Target, a chemotaxis protein from Rhodoblastus acidophilus (possibly one domain of it): MTARPEGETDLASALERAAEALRLTSARLHRVETAISEVMRTSGGASLSHFADLQELDRSAQEVAGLADFIDQLGRRTPGAVMVDVAEAVRPLLLRDLARFLARHPTPAAAPSHAEDDDVFFAQG

Starting binder, a nanobody: EVQLVESGGGLVQAGGSLRLSCAASGRTEGIYIMGWFRQAPGKERTFVARIRSRNGRTYYADSVKGRFTISRDNAKNTVYLQMNSLKPEDTAIYYCAAEAAEDYSEEKDYWGQGTQVTVSS

Backbone model:
């Protein structure tokens, strides 16, 4: 057994974080749908094309939640010994906050200090 | 908005056992990971164990595997660390930590105040 390279994590953990990111995204889509629906109801500005778009938004939120459930099930069925280089996997992502969330390492090389640490402490550099 | 309170630390002889508790309060709905870290005098804080809220999967640092067990009481939002076969090198302040988010861009880490564990030879 060799020392774990920085940036590696087990595949099951990586899949769990991906599923969590998808669930958070689905929740965001639902919040946006609710806000738009409220504006449309209070302003009287609803149209048939806007209702169709809201239905597609709801569908998209459900699809994202379903993908999260599927990925979570894959993670549960993944042997804990399978390791992946998550730091490399997130490198091409444009949304850096998403990349940081996905790359959160379960065994940080440099844990933040007490009391002043609102930063991501599992993040990969 | 999340507060973590540790308890259960103390002085124990090598080979002994202790059980740490961490109770979470406040806006706990967004917590998806809880865990334990430790900091020995003059050293950096290091990972000990964590547990995923959603599926209960656990992860351990190599130095504690087989000796420490993390568990969660879902009804009480409380995480435990059962520490067996304690060694003097386990002497440290043990911190409870939680990761929570309402959005992945707003992930926050929460820390407890720490509880001292001292293992005498």
């Amino acid at each position: 057994m060799t020392a774990r390279p920085e940036g590696e994590t087990d595949l099951a953990s990586a899949l769990e974080r991906a599923a969590e990111a998808l669930r958070l995204t689905s929740a965001r889509l639902h919040r946006v749908e609710t806000a738009i629906s409220e504006v449309m109801r209070t302003s009287g500005g609803a149209s048939l094309s806007h209702f169709a778009d809201l239905q597609e938004l709801d569908r998209s939120a459900q699809e994202v939640a379903g993908l999260a459930d599927f990925i979570d099930q894959l993670g549960r069925r993944t042997p804990g010994a399978v390791m992946v280089d998550v730091a490399e996997a997130v490198r091409p992502l444009l949304l850096r906050d998403l990349a940081r969330f996905l790359a959160r390492h379960p065994t940080p090389a440099a844990a933040p200090s007490h009391a002043e640490d609102d930063d991501v402490f599992f993040a990969q550099g | 908005e999340v507060q973590l309170v540790e308890s259960g630390g103390g002085l124990v002889q090598a080979g002994g056992s202790l059980r740490l508790s961490c109770a979470a309060s406040g806006r706990t709905e967004g917590i998806y990971i809880m865990g334990w870290f430790r900091q020995a005098p003059g050293k950096e804080r290091t990972f000990v164990a964590r547990i995923r809220s959603r599926n209960g999967r656990t992860y351990y640092a190599d130095s504690v595997k087989g000796r420490f067990t993390i568990s969660r009481d879902n009804a009480k939002n409380t995480v435990y660390l059962q520490m067996n076969s304690l060694k003097p090198e386990d002497t440290a302040i043990y911190y409870c930590a939680a990761e929570a988010a309402e959005d992945y861009s707003e992930e926050k880490d929460y820390w407890g105040q720490g509880t001292q564990v001292t293992v005498s030879s």

The site spans helical target residues, including Glu16, Arg17, Glu20, Leu24 and Phe101, and a loop running from Arg104 to Pro112. Numbering is sequential along each chain, with no antibody scheme, and residues belong to the binder unless marked as the target's. All structures and binding outcomes here are computed, not measured. Each candidate is built on and compared with the incumbent, the best design so far.

## Candidate 1

Problem: In CDR3, Tyr104 rests against target Arg28, Asp97, Leu98 and Phe101, while Asp109 forms a salt bridge with target Arg104. Is complex formation predicted to be favoured or disfavoured by Y104W with D109E?

Solution: Disfavoured. No reliable binding geometry emerges. The larger indole may crowd its patch, though neither replacement is tested alone.

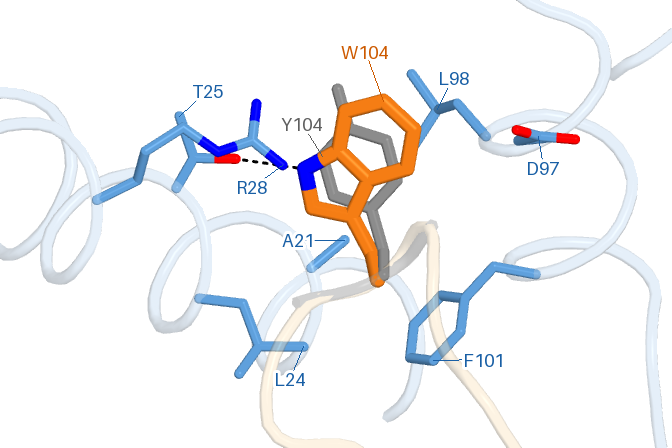
Y104W near target Leu24, Arg28 and Phe101, with the old side chain gray, the new one orange and target residues blue. Each close-up shows one of several predicted models, with close polar atoms joined by dashes; the text goes by what most predictions agree on, which may be fewer bonds.

## Candidate 2

Problem: Tyr32 in CDR1 hydrogen-bonds to target Arg17 and touches target Glu20 and Phe101. Tyr104 lies against target Leu98 and its neighbours. Would dropping Y32W with Y104E from the panel mean missing a better predicted binder?

Solution: No, predicted binding declines, and the placement is uncertain. A carboxylate plausibly suits neither the greasy target Leu98 nor the acidic target Asp97.

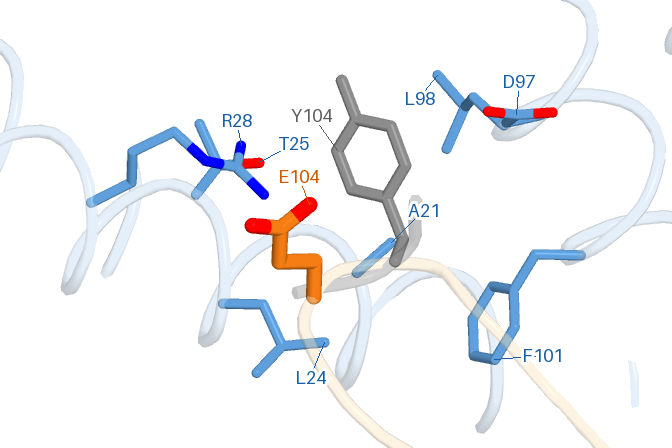
Y104E beside target Asp97, Leu98 and Phe101.

## Candidate 3

Problem: In CDR2, Asn55 hydrogen-bonds to target Glu16, and Arg57 to the backbone of target Gly75. Asp109 pairs with target Arg104. Is combining N55W, R57D and D109K harmful or helpful to predicted binding?

Solution: Harmful, apparently. The complex cannot be modelled with confidence. Two charge reversals and added bulk could each disrupt a polar contact.

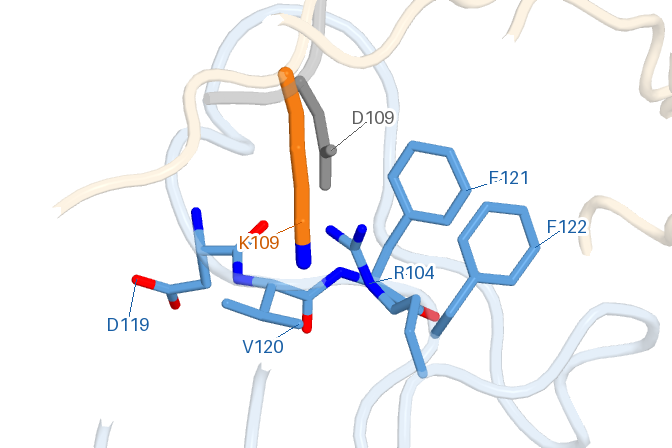
D109K, overlaid on the earlier pose, near target Arg104 and Asp119.

## Candidate 4

Problem: Tyr32 bonds to target Arg17, Glu107 in CDR3 forms salt bridges with target Arg17 and Arg104, and Asp109 shares the latter. Should the Y32R, E107D, D109P variant be expected to bind worse than the incumbent?

Solution: Yes, worse, with no dependable pose. Adding a positive charge while shortening one acid and removing another probably suits these target arginines poorly.

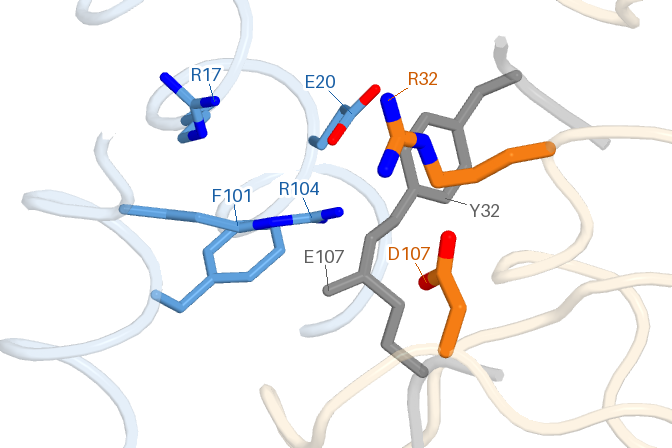
Y32R and E107D with target Arg17, Glu20, Phe101 and Arg104.

## Candidate 5

Problem: Tyr32 touches target Arg17, Glu20 and Phe101, and Asp109 offsets the charge of target Arg104. Would Y32N with D109Y compromise the binder's predicted hold?

Solution: Yes, it likely would. The docking is unresolved, so losing the ring or the charge is only a possible cause.

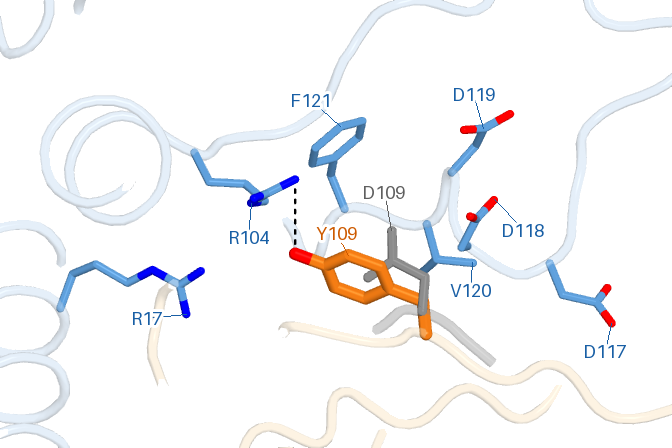
D109Y near target Arg17, Arg104 and Asp119.

## Candidate 6

Problem: Arg52 in CDR2 makes a salt bridge with target Glu16, as Asp109 does with target Arg104. Is the R52N, D109E variant a poorer predicted binder than the incumbent?

Solution: No, it is a better one, and both replacements carry forward. Asn52 hydrogen-bonds to target Glu16, and Glu109 keeps the salt bridge. The binder shifts, bringing Tyr32, Ile33 and Arg50 to target Glu16, while Tyr32 leaves target Phe101 and Tyr104 leaves target Arg28. The smaller Asn52 may make room for its neighbours. D109E also appeared in candidate 1, so that loss may reflect Trp104.

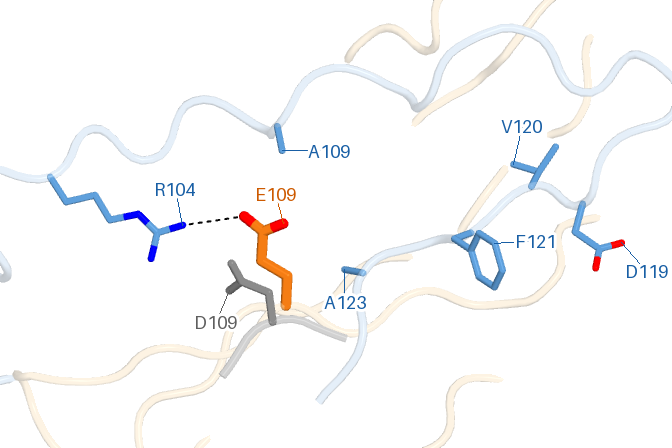
D109E near target Arg104 and Ala109.

## Candidate 7

Problem: Arg54 in CDR2 pairs with target Glu20 but also lies against the like-charged target Arg23. Glu102 in CDR3 grazes target Leu24. Do R54L and E102S favour or disfavour the modelled complex?

Solution: They strongly disfavour it, leaving no trustworthy pose. The salt bridge may be worth more than relief from the repulsion.

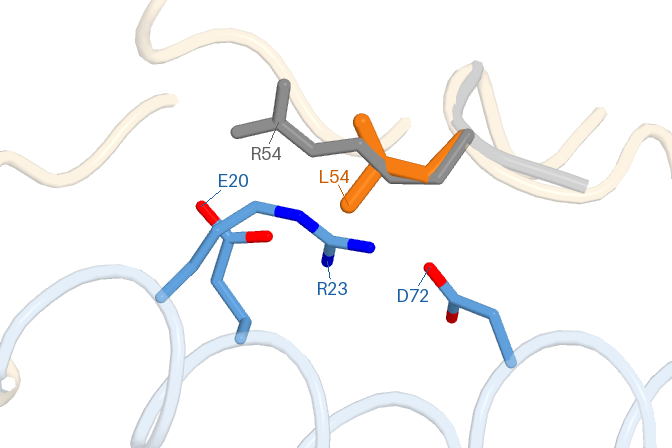
R54L, overlaid on the earlier pose, with target Glu20, Arg23 and Asp72.

## Candidate 8

Problem: Asp103 in CDR3 pairs with target Arg28, and Tyr104 now contacts target Leu24, Asp97, Leu98 and Phe101. Would discarding D103S with Y104F mean missing a better predicted binder?

Solution: Yes, it is predicted to bind better and becomes the incumbent. Phe104 keeps those contacts and adds target Ala21, while Ser103 only brushes target Leu24 and Phe101. The pose moves, and the salt bridges from positions 103 and 109 are lost. A ring without a hydroxyl may fit this largely nonpolar patch well enough to compensate.

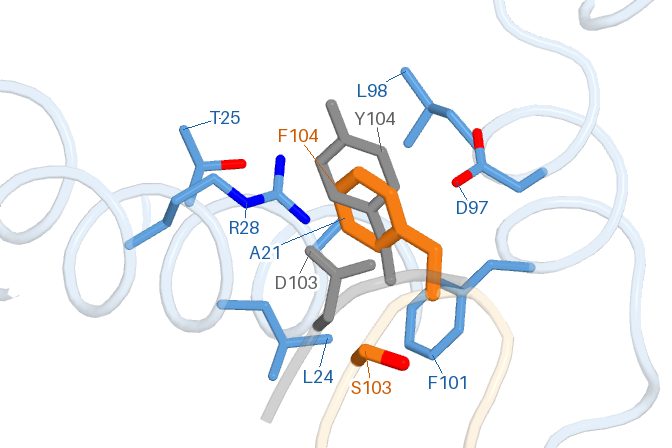
Y104F and D103S among target Ala21, Leu24, Arg28, Leu98 and Phe101.

## Candidate 9

Problem: Ile33 in CDR1 touches target Glu16 and Pro106, Ser53 in CDR2 has no stable partner, and Glu99 in CDR3 pairs with target Arg17. Are I33V, S53T and E99L together harmful or helpful to predicted binding?

Solution: Helpful, apparently, and all are kept. Val33 and Leu99 both meet target Pro106, and Thr53 still has no partner. Tyr59 gains a hydrogen bond to target Glu16, though some contacts elsewhere lapse. Nonpolar cover for the proline may outweigh the lost salt bridge.

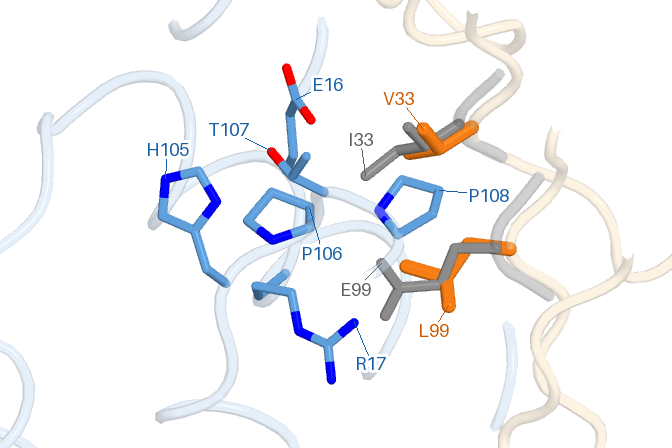
E99L and I33V with target Glu16, Arg17 and Pro106.

## Candidate 10

Problem: Tyr59 in CDR2 hydrogen-bonds to target Ser13 and Glu16, Phe104 occupies the patch around target Leu24, and Glu109 bonds to the backbone of target Ala109. Should Y59R, F104I and E109S be expected to bind worse than the incumbent?

Solution: Yes, worse. Arg59 pairs with target Asp10 instead, Ile104 misses target Leu24, and Ser109 merely skims target Pro108. The binder shifts, and Val33 and Arg50 leave target Pro106. New salt bridges from Arg57 seemingly cannot make up for these losses.

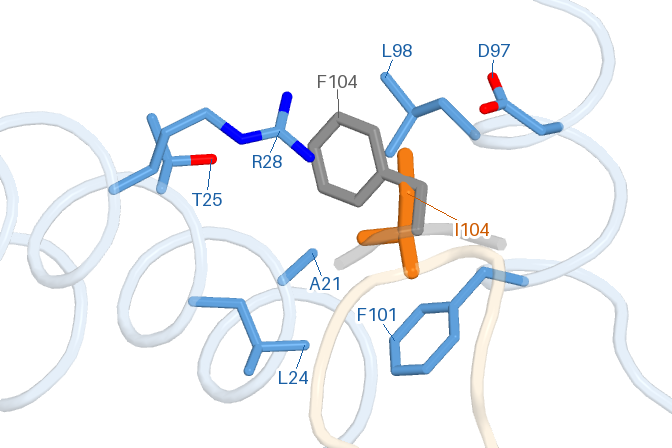
F104I among target Ala21, Leu24, Leu98 and Phe101.

## Candidate 11

Problem: Tyr32 bonds to target Arg17 and touches target Glu20, while Tyr59 bonds to target Ser13 and Glu16. Would Y32R with Y59I compromise the predicted hold?

Solution: Yes, severely. Arg32 puts its positive charge beside target Arg17, Ile59 finds no lasting contact, and the shifted binder loses the contact between Val33 and target Pro106. Repulsion and lost hydrogen bonds probably both contribute.

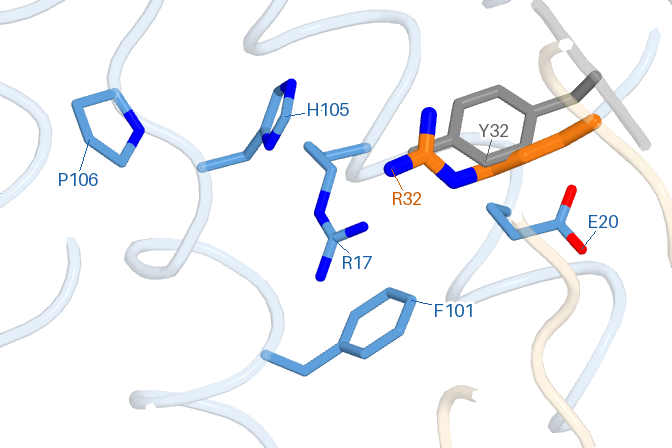
Y32R with target Arg17, Glu20 and Pro106.

## Candidate 12

Problem: Tyr32 bonds to target Arg17, Asn55 now bonds to target Asp72 and Arg76 through backbone atoms, and Ala101 in CDR3 nestles against target Leu24 and Phe101. Is the Y32M, N55K, A101I variant a poorer predicted binder?

Solution: Yes, far poorer, with no credible pose. Larger side chains may not fit at 55 and 101, and lysine would bring positive charge near target Arg76.

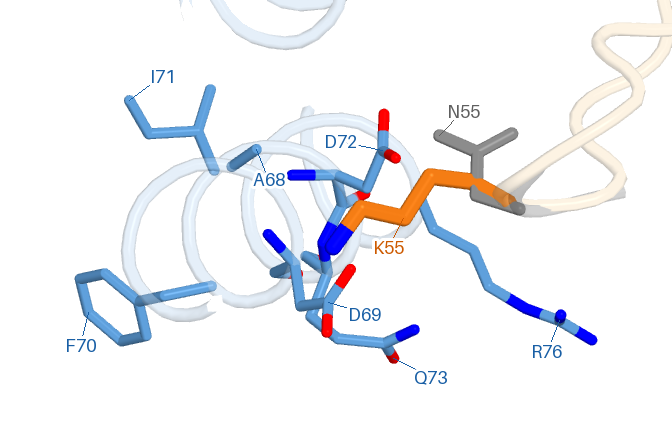
N55K, overlaid on the earlier pose, near target Asp72, Gln73 and Arg76.

## Candidate 13

Problem: Tyr32 contacts target Arg17 and Glu20. Arg57 touches target Ala12 and hydrogen-bonds to the backbone of target Gly75, Arg76 and Thr78. Is complex formation predicted to be favoured or disfavoured by Y32D with R57L?

Solution: Heavily disfavoured, and no convincing arrangement is found. Leucine's side chain cannot donate hydrogen bonds, and aspartate might repel target Glu20.

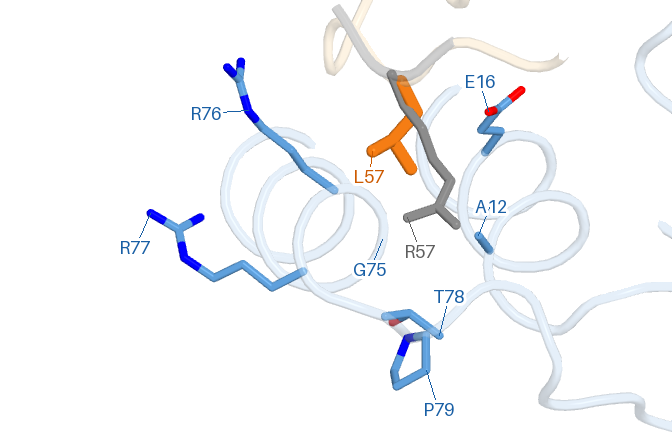
R57L, overlaid on the earlier pose, with target Ala12, Gly75, Arg76 and Thr78.

## Candidate 14

Problem: Tyr32 still bonds to target Arg17 and touches target Glu20, and Glu102 grazes target Leu24. Would leaving out Y32S with E102L mean missing a better predicted binder?

Solution: Yes, predicted binding improves, and this is the new incumbent. Ser32 retains only target Glu20, and Leu102 still just brushes target Leu24. Elsewhere, Phe37, Glu107 and Glu109 gain contact with target Thr107, Phe101 and Arg104, respectively, while Arg50 loses a bond to target Pro106. The replacements' own contacts do not explain the gain.

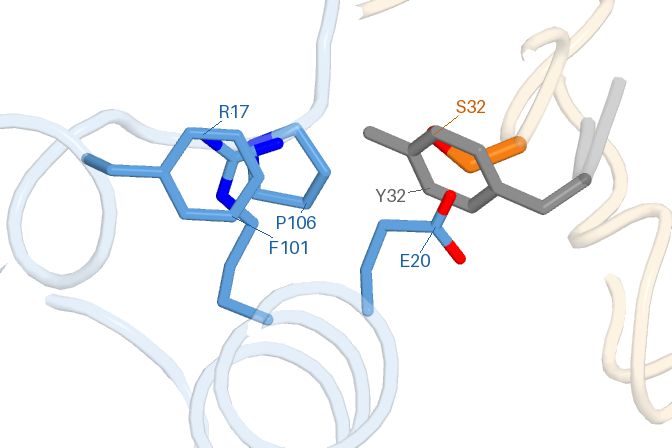
Y32S with target Arg17, Glu20 and Phe101.

## Candidate 15

Problem: Arg54 pairs with target Glu20 beside target Arg23, and Glu107 bridges target Arg17 and Arg104. Is R54V with E107D harmful or helpful to predicted binding?

Solution: Very harmful, apparently. Val54 scarcely reaches target Arg23 and Asp72, and both it and Ser32 lose target Glu20. Asp107 preserves its salt bridges and adds a backbone hydrogen bond, so position 54 is the likelier cause.

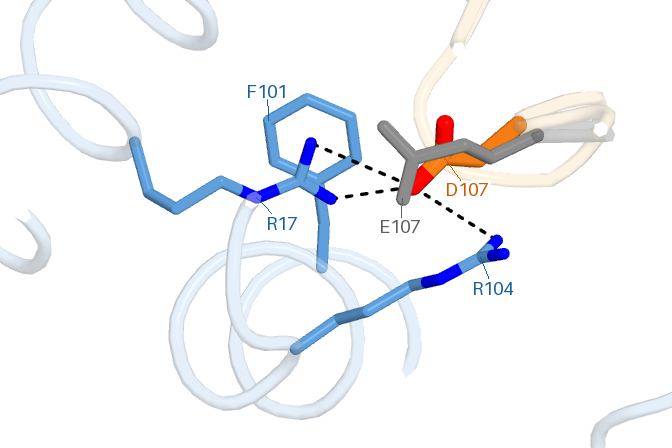
E107D with target Arg17, Phe101 and Arg104.

## Candidate 16

Problem: Arg54 pairs with target Glu20, and Tyr59 bonds to target Ser13 and Glu16. Should the R54Y, Y59N variant be expected to bind worse than the incumbent?

Solution: Yes, worse. Tyr54 leans on target Arg23 without a salt bridge, and Asn59 has no consistent partner. As the pose shifts, Arg57 trades target Gly75 for target Asp10, Ser13 and Glu16, and contacts with the target loop are lost. Both original side chains may help hold the binder's orientation.

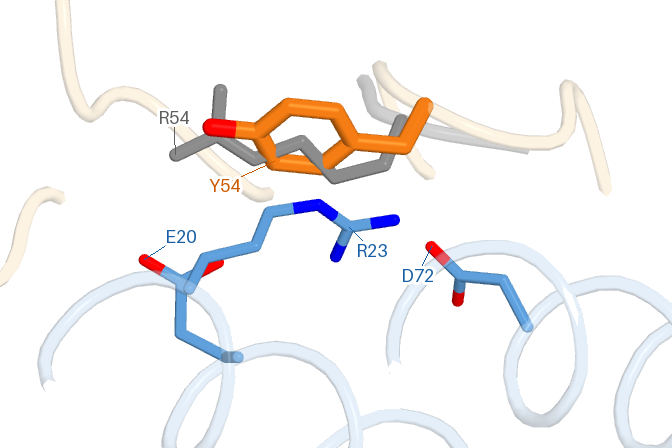
R54Y with target Glu20, Arg23 and Asp72.

## What the target wants

Candidate 14 is the overall best, with a confidently modelled interface and much better predicted binding than the start. It carries Y32S, I33V, R52N, S53T, E99L, E102L, D103S, Y104F and D109E.

Final sequence: EVQLVESGGGLVQAGGSLRLSCAASGRTEGISVMGWFRQAPGKERTFVARINTRNGRTYYADSVKGRFTISRDNAKNTVYLQMNSLKPEDTAIYYCAALAALSFSEEKEYWGQGTQVTVSS

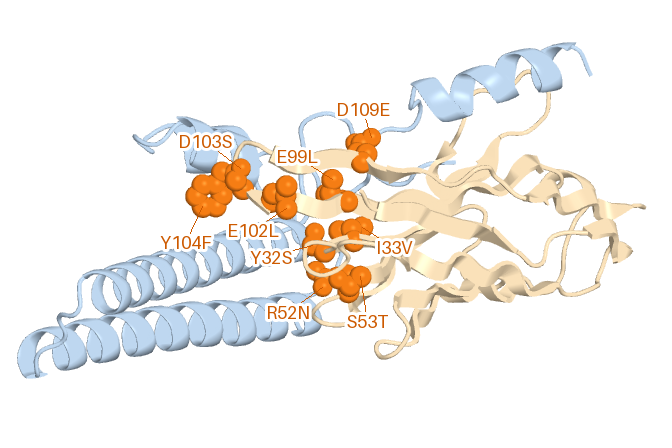
The final complex, with the target pale blue, the binder pale orange and side chains changed from the start as orange spheres.

Replacements always came in groups, so individual preferences are inferences. The predictions favour polar partners in CDR2: Asn52, Asn55 and Tyr59 around target Glu16, Arg54 for target Glu20, and Arg57 for the backbone near target Gly75. In CDR3, they favour Phe104 and a small Ala101 against target Leu24 and Phe101, with acids at 107 and 109 facing target Arg104. Nonpolar Val33 and Leu99 cover target Pro106, while framework Phe37, Phe47 and Trp111 support the rest of that loop.

The predictions argue against replacing Arg54, Arg57 or Tyr59, putting tryptophan, glutamate or isoleucine at 104, and enlarging position 55. At 32, serine is the only replacement seen in an improved design, and arginine risks repelling target Arg17. Not every salt bridge needs preserving, since those from positions 52, 99 and 103 all disappear as predicted binding improves.